The surface that this nanobody covered on its target, a bacterial mRNA interferase, consisted mostly of strands and their adjoining loops, with leucines and phenylalanines lying among lysines and polar residues. All structures here were computed, and every verdict on binding came from a prediction rather than a measurement.

Target sequence: MGVVAKVRWFDIWLVNLDPTQGSEFQKTRPAVIVSPDEMNRHIRTIIIAPMTSVRREYPTRINLTFQRKKGQIVLDQVRTVGKSRLLKRLGRLSDARARDVADKLTQMFRYA

Starting nanobody, numbered sequentially along its chain: EVQLVESGGGVVQPGGSLRLSCAASGFIKNSDDMYWYRQAAGIERELIASIDSDGTRDYVDSVKGRFTISRDNSENTMYLQMNSLRAEDTGLYYCAAIRSTNRWFNGLLYWGQGTLVTVSS

Co-folded model of the target and the binder:
Amino acid sequence: MGVVAKVRWFDIWLVNLDPTQGSEFQKTRPAVIVSPDEMNRHIRTIIIAPMTSVRREYPTRINLTFQRKKGQIVLDQVRTVGKSRLLKRLGRLSDARARDVADKLTQMFRYA
Amino acid sequence: EVQLVESGGGVVQPGGSLRLSCAASGFIKNSDDMYWYRQAAGIERELIASIDSDGTRDYVDSVKGRFTISRDNSENTMYLQMNSLRAEDTGLYYCAAIRSTNRWFNGLLYWGQGTLVTVSS
Repeated sequence: MGVVAKVRWFDIWLVNLDPTQGSEFQKTRPAVIVSPDEMNRHIRTIIIAPMTSVRREYPTRINLTFQRKKGQIVLDQVRTVGKSRLLKRLGRLSDARARDVADKLTQMFRYA
Repeated sequence: EVQLVESGGGVVQPGGSLRLSCAASGFIKNSDDMYWYRQAAGIERELIASIDSDGTRDYVDSVKGRFTISRDNSENTMYLQMNSLRAEDTGLYYCAAIRSTNRWFNGLLYWGQGTLVTVSS
């Protein structure tokens, strides 16, 4: 991203998710952009799902291989962040994984 | 241990110019992405400019055309040239850098101490 790069639905970014302040460093993690492009273009915040290399068998997690490394998209930890926390675009989800994410998010929030 | 030290802040009138420097020490080298943030009083730090290892630069709209980020890899130093300064540019300017940890795309974002820029009549 840098500060002006386009933030697109289902891109994968390195993100500063560390809540600490005044520290000499903060931990960064990869995350998937799950907010739609209409929101991404017009609002100062975006919605992300963090990614992790630690695999756990939860219904809200999507397994993937990204750049030859196995991990999970953590949909149970979706959150809103300001765009200043987006540091570097790492790539993009495959269409298949993006569909899996969208389907799971829809299931998670279905009213019934 | 990574250290980032900003310098070049000061008091300047509207329309003026300043050049900020960020000297990096430790193992942050040519390969790391670097950033400038600014923070006005009572406001969250705003990411304003970035430069990646390939030299690709990005800026927020409010500084485009007025600020230029650059780096001198032989000196391990990043710069922010600020032209046509405005009162709203007043704030504490931080440099930052990411170091990859080789642990599944995780990284560490390091911060400098900040240098103060005051734009006043």

At the outset, the binder's CDR3 ran along target residues Glu24 to Thr28 and reached a pocket around target Pro30, Met51 and Lys69. CDR1 and the framework met target Ser84, Leu87 and Lys88.

With aspartate in place of Trp104 in CDR3, computed binding went down. The indole had rested against target Pro30, Met51 to Ser53 and Lys69 to Gly71, whereas aspartate made only a backbone hydrogen bond to Lys69. A small, charged side chain probably left this pocket unfilled.

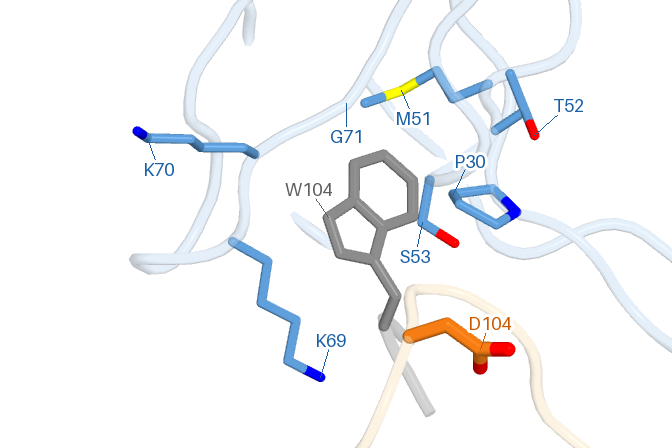
Aspartate (orange) in place of Trp104 (gray), with target residues including Pro30, Met51 and Lys69 (blue). Here and below, any dashes link polar atoms that lie close in one sampled model; some don't hold up in repeat predictions, and the text doesn't count them.

Glutamine in place of Leu108, also in CDR3, was predicted to weaken binding. Leucine had lain against target Phe25 and Lys27, while glutamine merely grazed target Thr28. An aromatic ring and a lysine's hydrocarbon stem presumably suited a nonpolar neighbor better.

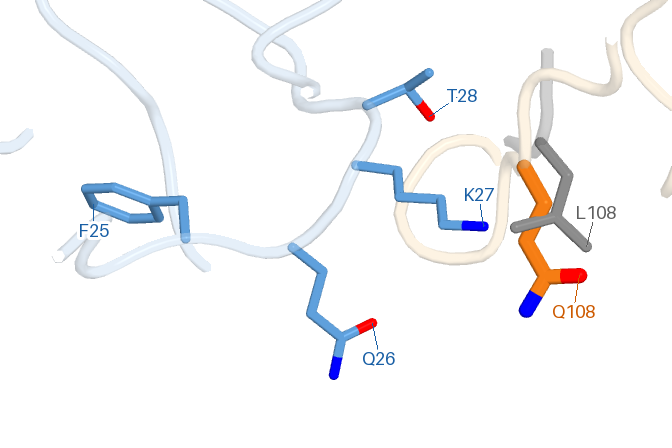
Glutamine in place of Leu108, beside target Phe25 to Thr28.

Asparagine in place of Gly107 in CDR3 was favored by the calculation and gave a new running best. The backbone hydrogen bonds to target Thr28 survived, and the added side chain reached target Leu14, which may explain the gain.

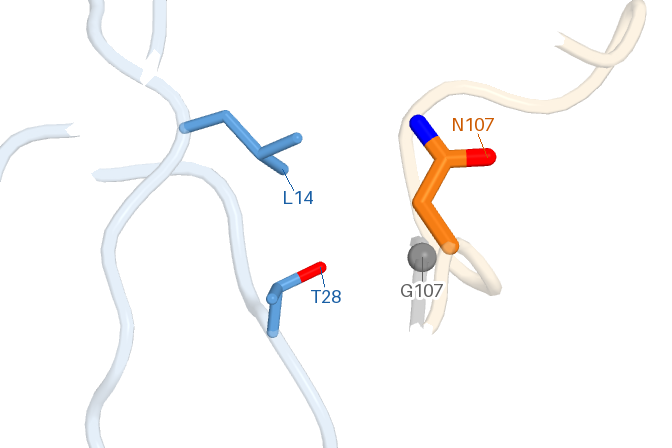
Asparagine in place of Gly107, with target Leu14 and Thr28.

Phenylalanine in place of Trp104, together with serine in place of Phe105, sent computed binding far down. Both original rings had touched target Lys69, and tryptophan had occupied the pocket. The variant could not be placed reliably, so its contacts offered no explanation.

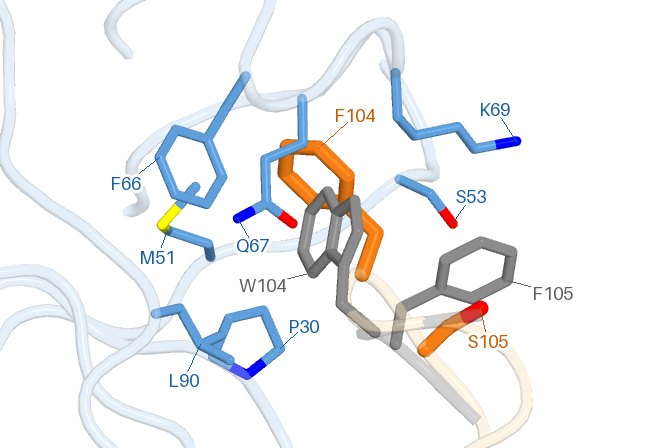
Phenylalanine in place of Trp104 and serine in place of Phe105, laid onto the earlier pose near target Pro30, Phe66 and Lys69.

Methionine in place of Tyr35 in CDR1 made a far poorer predicted binder, with no dependable docking position. Tyrosine had both pressed against target Leu87 and hydrogen-bonded to its backbone. Methionine lacks the rigid ring and hydroxyl that this double role probably required.

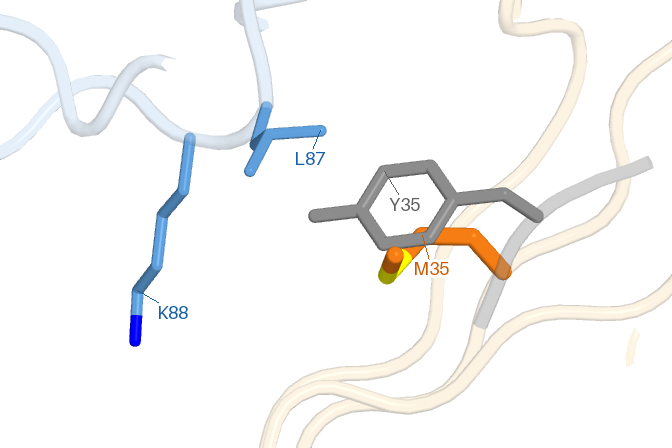
Methionine in place of Tyr35, with target Leu87 and Lys88.

A CDR3 variant with tyrosine in place of Ser100, valine in place of Arg103 and phenylalanine in place of Trp104 was disfavored by the calculation. Tyrosine only brushed target Leu14 and Lys88, and valine, like arginine, found no steady partner. The ring at 104 exchanged target Met51 for Leu90, though no single mutation could be blamed.

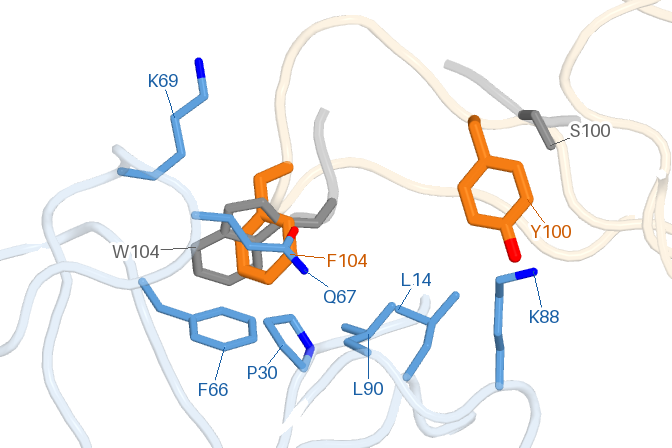
Phenylalanine in place of Trp104 and tyrosine in place of Ser100, near target Pro30, Lys88 and Leu90.

Computed binding dropped sharply with lysine in place of Trp104 and glutamate in place of Tyr110. These CDR3 rings had covered the pocket and target Phe25, respectively. No trustworthy complex emerged, plausibly because charges are costly to bury against such surfaces.

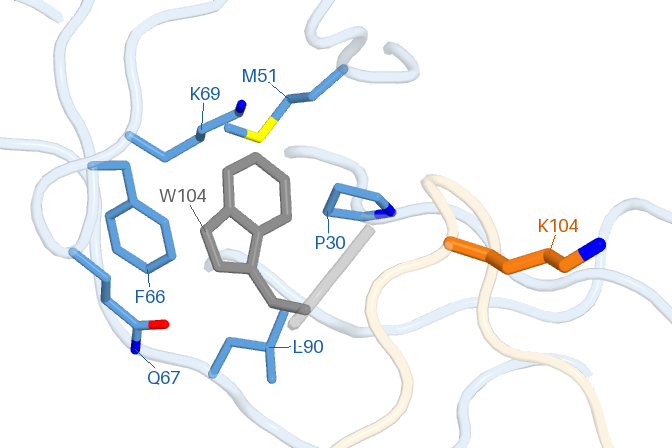
Lysine in place of Trp104, superimposed on the earlier pose near target Pro30, Met51 and Lys69.

Tyrosine in place of Asp33 in CDR1, tyrosine in place of Ser100 and valine in place of Arg103 were together predicted to strengthen binding, and all joined the running best. At 33, a salt bridge to target Lys88 became a hydrogen bond, with packing retained. Positions 100 and 103 had contributed little contact, but Tyr100 now lay against target Leu14, Lys88 and Leu90, and Val103 against target Pro30, Phe66, Gln67 and Leu90. This broader nonpolar coverage probably helped. The same pair had failed to settle alongside Asp33 and Phe104, suggesting that context mattered.

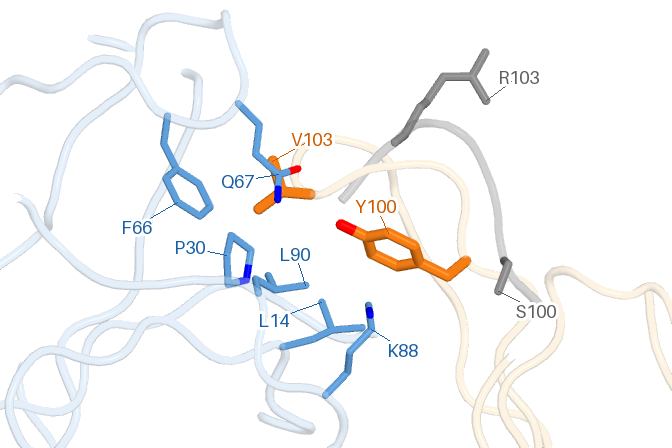
Tyrosine in place of Ser100 and valine in place of Arg103, with target Leu14, Pro30, Phe66 and Leu90.

Serine in place of Asp58 in CDR2 left computed binding about the same and was not kept. Contact with target Val3 disappeared, so it apparently counted for little.

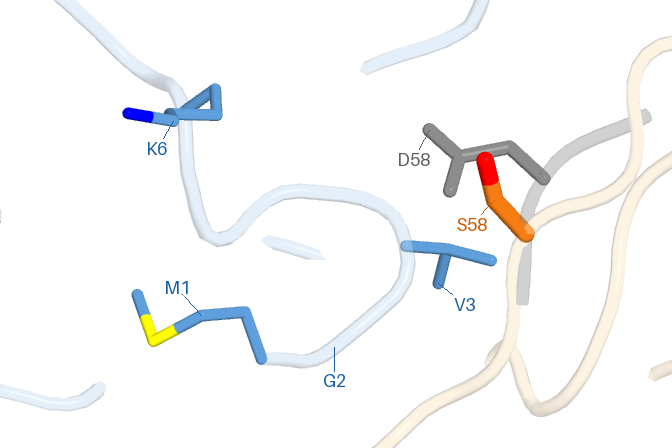
Serine in place of Asp58, near target Met1 to Val3.

The calculation strongly disfavored threonine in place of Asn107 combined with glutamate in place of Leu108. Threonine touched target Leu14 but lost the hydrogen bonds to Thr28, and glutamate gave up target Phe25 and Lys27. Binder Leu109 also lost its backbone bond to target Gln26, as though this stretch of CDR3 had peeled away.

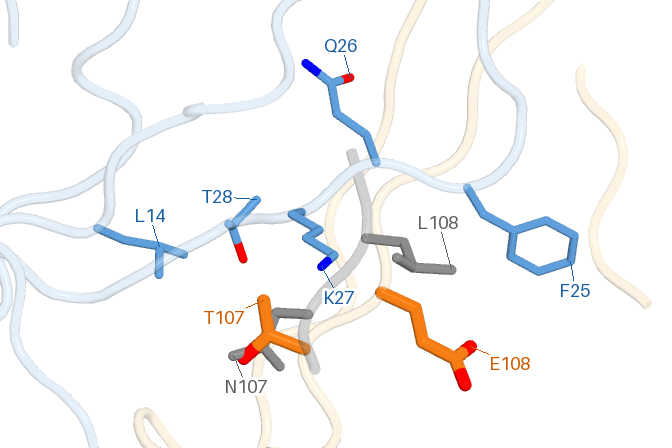
Threonine in place of Asn107 and glutamate in place of Leu108, beside target Leu14 and Phe25 to Thr28.

Lysine in place of Tyr59 in CDR2, threonine in place of Asn107 and tyrosine in place of Leu109 produced a much poorer predicted binder. Tyr59 had scarcely met the target, whereas the other two had paired with its backbone at Thr28 and Gln26. Disturbed pairing was a plausible cause, but the variant's placement was too uncertain to tell.

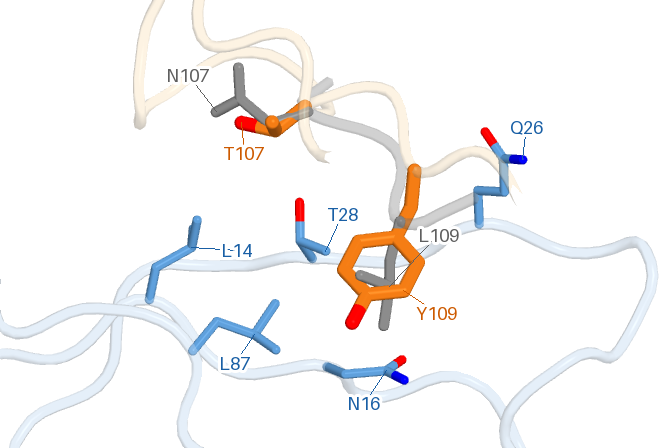
Tyrosine in place of Leu109 and threonine in place of Asn107, with target Gln26, Thr28 and Leu87.

With aspartate in place of Ser31 in CDR1, asparagine in place of Asp58 and glycine in place of Asn107, computed binding fell steeply. Contacts at these positions were unchanged and did not explain the fall. Elsewhere, binder Tyr100 lost target Lys88, and binder Val103 lost target Pro30 and Phe66, perhaps because glycine made the loop more flexible.

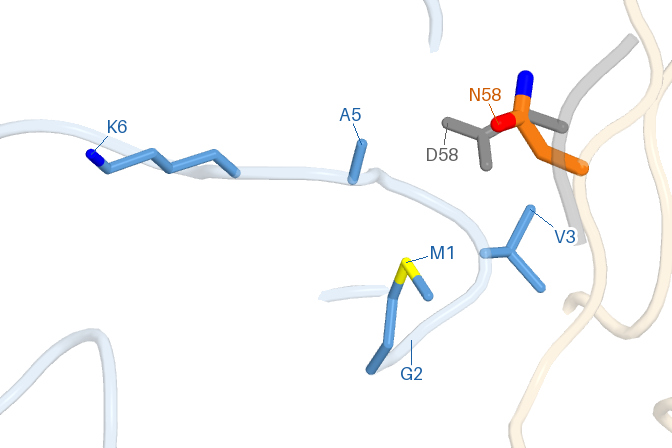
Asparagine in place of Asp58, near target Val3, Ala5 and Lys6.

Aspartate in place of Asn106 and threonine in place of Leu108 were jointly predicted to weaken binding. Asn106 had only skimmed target Lys27, while Leu108 had leaned on it and on target Phe25. Neither replacement held a contact, and backbone pairing with target Gln26 and Thr28 was lost, suggesting that side-chain packing supported that pairing.

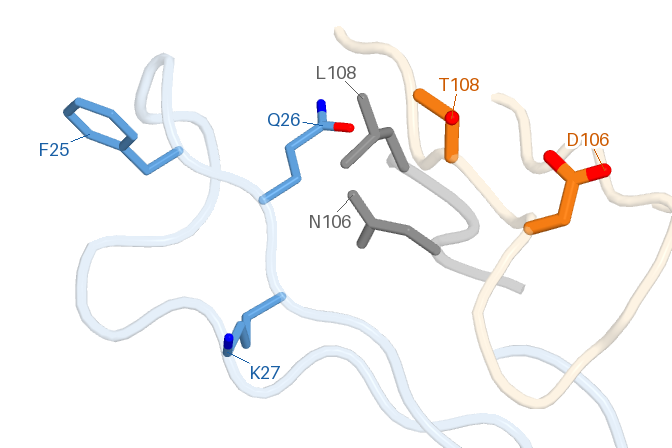
Threonine in place of Leu108 and aspartate in place of Asn106, beside target Phe25 to Lys27.

A variant carrying tryptophan in place of Tyr59, glycine in place of Asn107 and valine in place of Leu108 was heavily disfavored by the calculation. Position 59 stayed peripheral and glycine kept the bonds to target Thr28, but the shorter valine reached only target Phe25. Binder Tyr100 and Val103 again shed contacts, consistent with a looser loop.

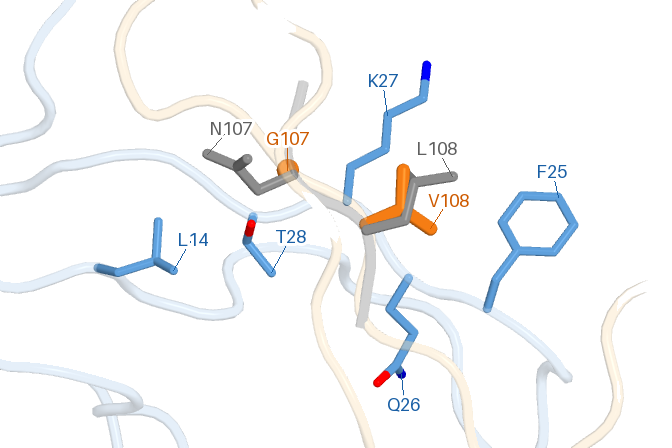
Glycine in place of Asn107 and valine in place of Leu108, with target Phe25 to Thr28.

Methionine in place of Ile98 and tyrosine in place of Leu109, both in CDR3, lowered computed binding greatly. Methionine preserved contact with target Leu14 and Leu87. Tyrosine touched target Gln26 and Leu87 but lost Asn16 and the backbone bond to Gln26, and pairing with target Thr28 also broke. The larger ring may have displaced the loop, although its effect was not isolated.

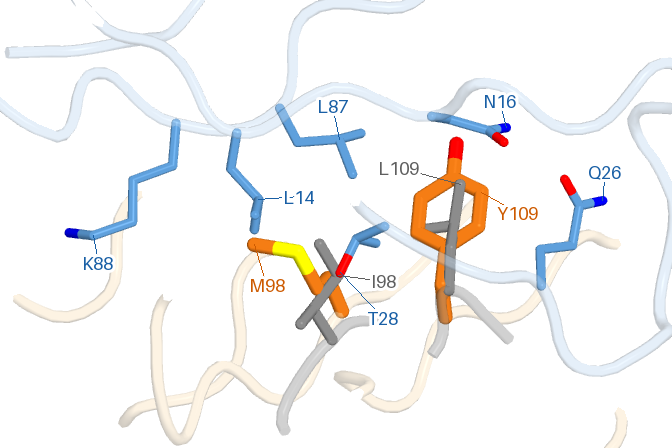
Tyrosine in place of Leu109 and methionine in place of Ile98, near target Leu14, Asn16, Gln26 and Leu87.

Valine in place of Tyr33 and phenylalanine in place of Trp104 gave a better predicted binder, which became the running best. Valine lost the hydrogen bond to target Lys88 and hardly reached it. Phenylalanine kept the indole's packing partners, including target Met51, though not its hydrogen bond to target Phe66. Binder Asn102 and Val103 gained contact with target Lys69, so the loop may have settled better around the smaller ring in this setting, but credit belonged to the pair.

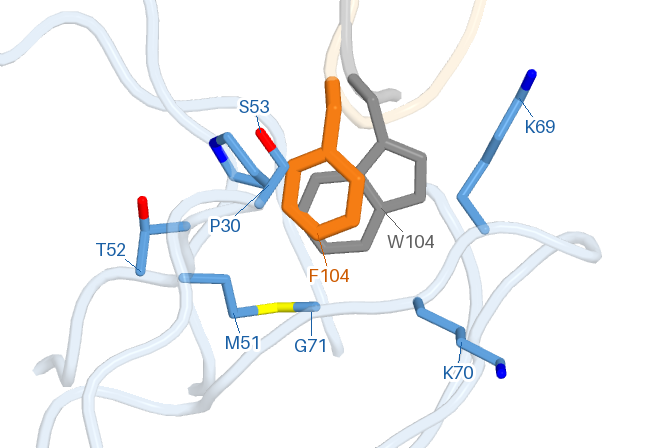
Phenylalanine in place of Trp104, among target Pro30, Met51 to Ser53 and Lys69 to Gly71.

Alanine in place of Tyr35, arginine in place of Tyr59 and phenylalanine in place of Tyr100 were predicted to weaken binding severely. Tyr59 had been marginal, but Tyr35 and Tyr100 had hydrogen-bonded to target Leu87 and Gln67, which their replacements' side chains could not do. Without a credible model of the complex, that explanation remained tentative.

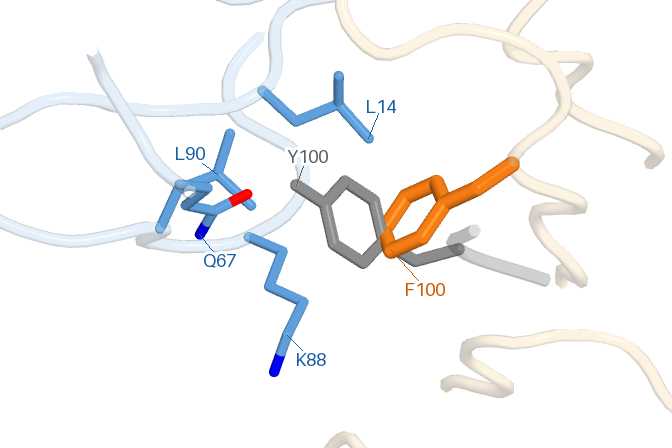
Phenylalanine in place of Tyr100, with target Leu14, Gln67, Lys88 and Leu90.

The overall best design carried Val33, Tyr100, Val103, Phe104 and Asn107. It was a far better predicted binder than the start, and its interface was modelled with confidence.

Final sequence: EVQLVESGGGVVQPGGSLRLSCAASGFIKNSDVMYWYRQAAGIERELIASIDSDGTRDYVDSVKGRFTISRDNSENTMYLQMNSLRAEDTGLYYCAAIRYTNVFFNNLLYWGQGTLVTVSS

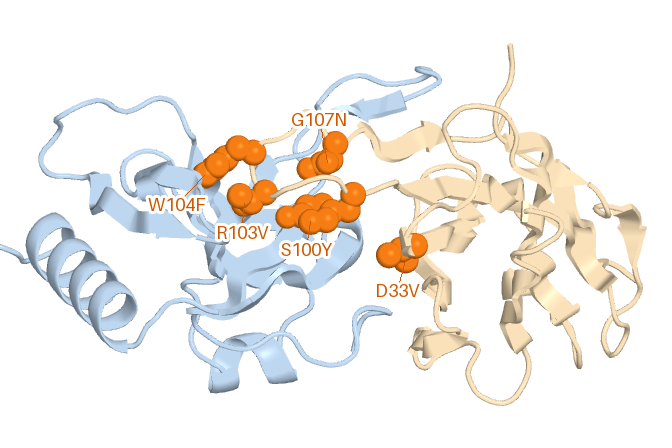
The final complex, with the target pale blue, the binder pale orange and side chains that differ from the start as orange spheres.

Against this target, the predictions favored an aromatic ring at binder position 104 in the pocket around target Pro30 and Met51, with the choice of ring depending on accompanying mutations. Tyrosine at 100 and a small nonpolar residue at 103 could extend that coverage. They also favored CDR3 backbone hydrogen bonds along target Glu24 to Thr28, supported by binder Asn107, Leu108 and Leu109, and a tyrosine at binder position 35 to engage target Leu87. Binder position 58 tolerated serine, and position 33 did not need a salt bridge.

The calculation disfavored replacing binder Tyr35, placing a charge at 104, or putting a polar residue at 108. On the less direct evidence of combined mutations, it also argued against glycine or threonine at 107 in the later designs, and against a bulky ring at 109.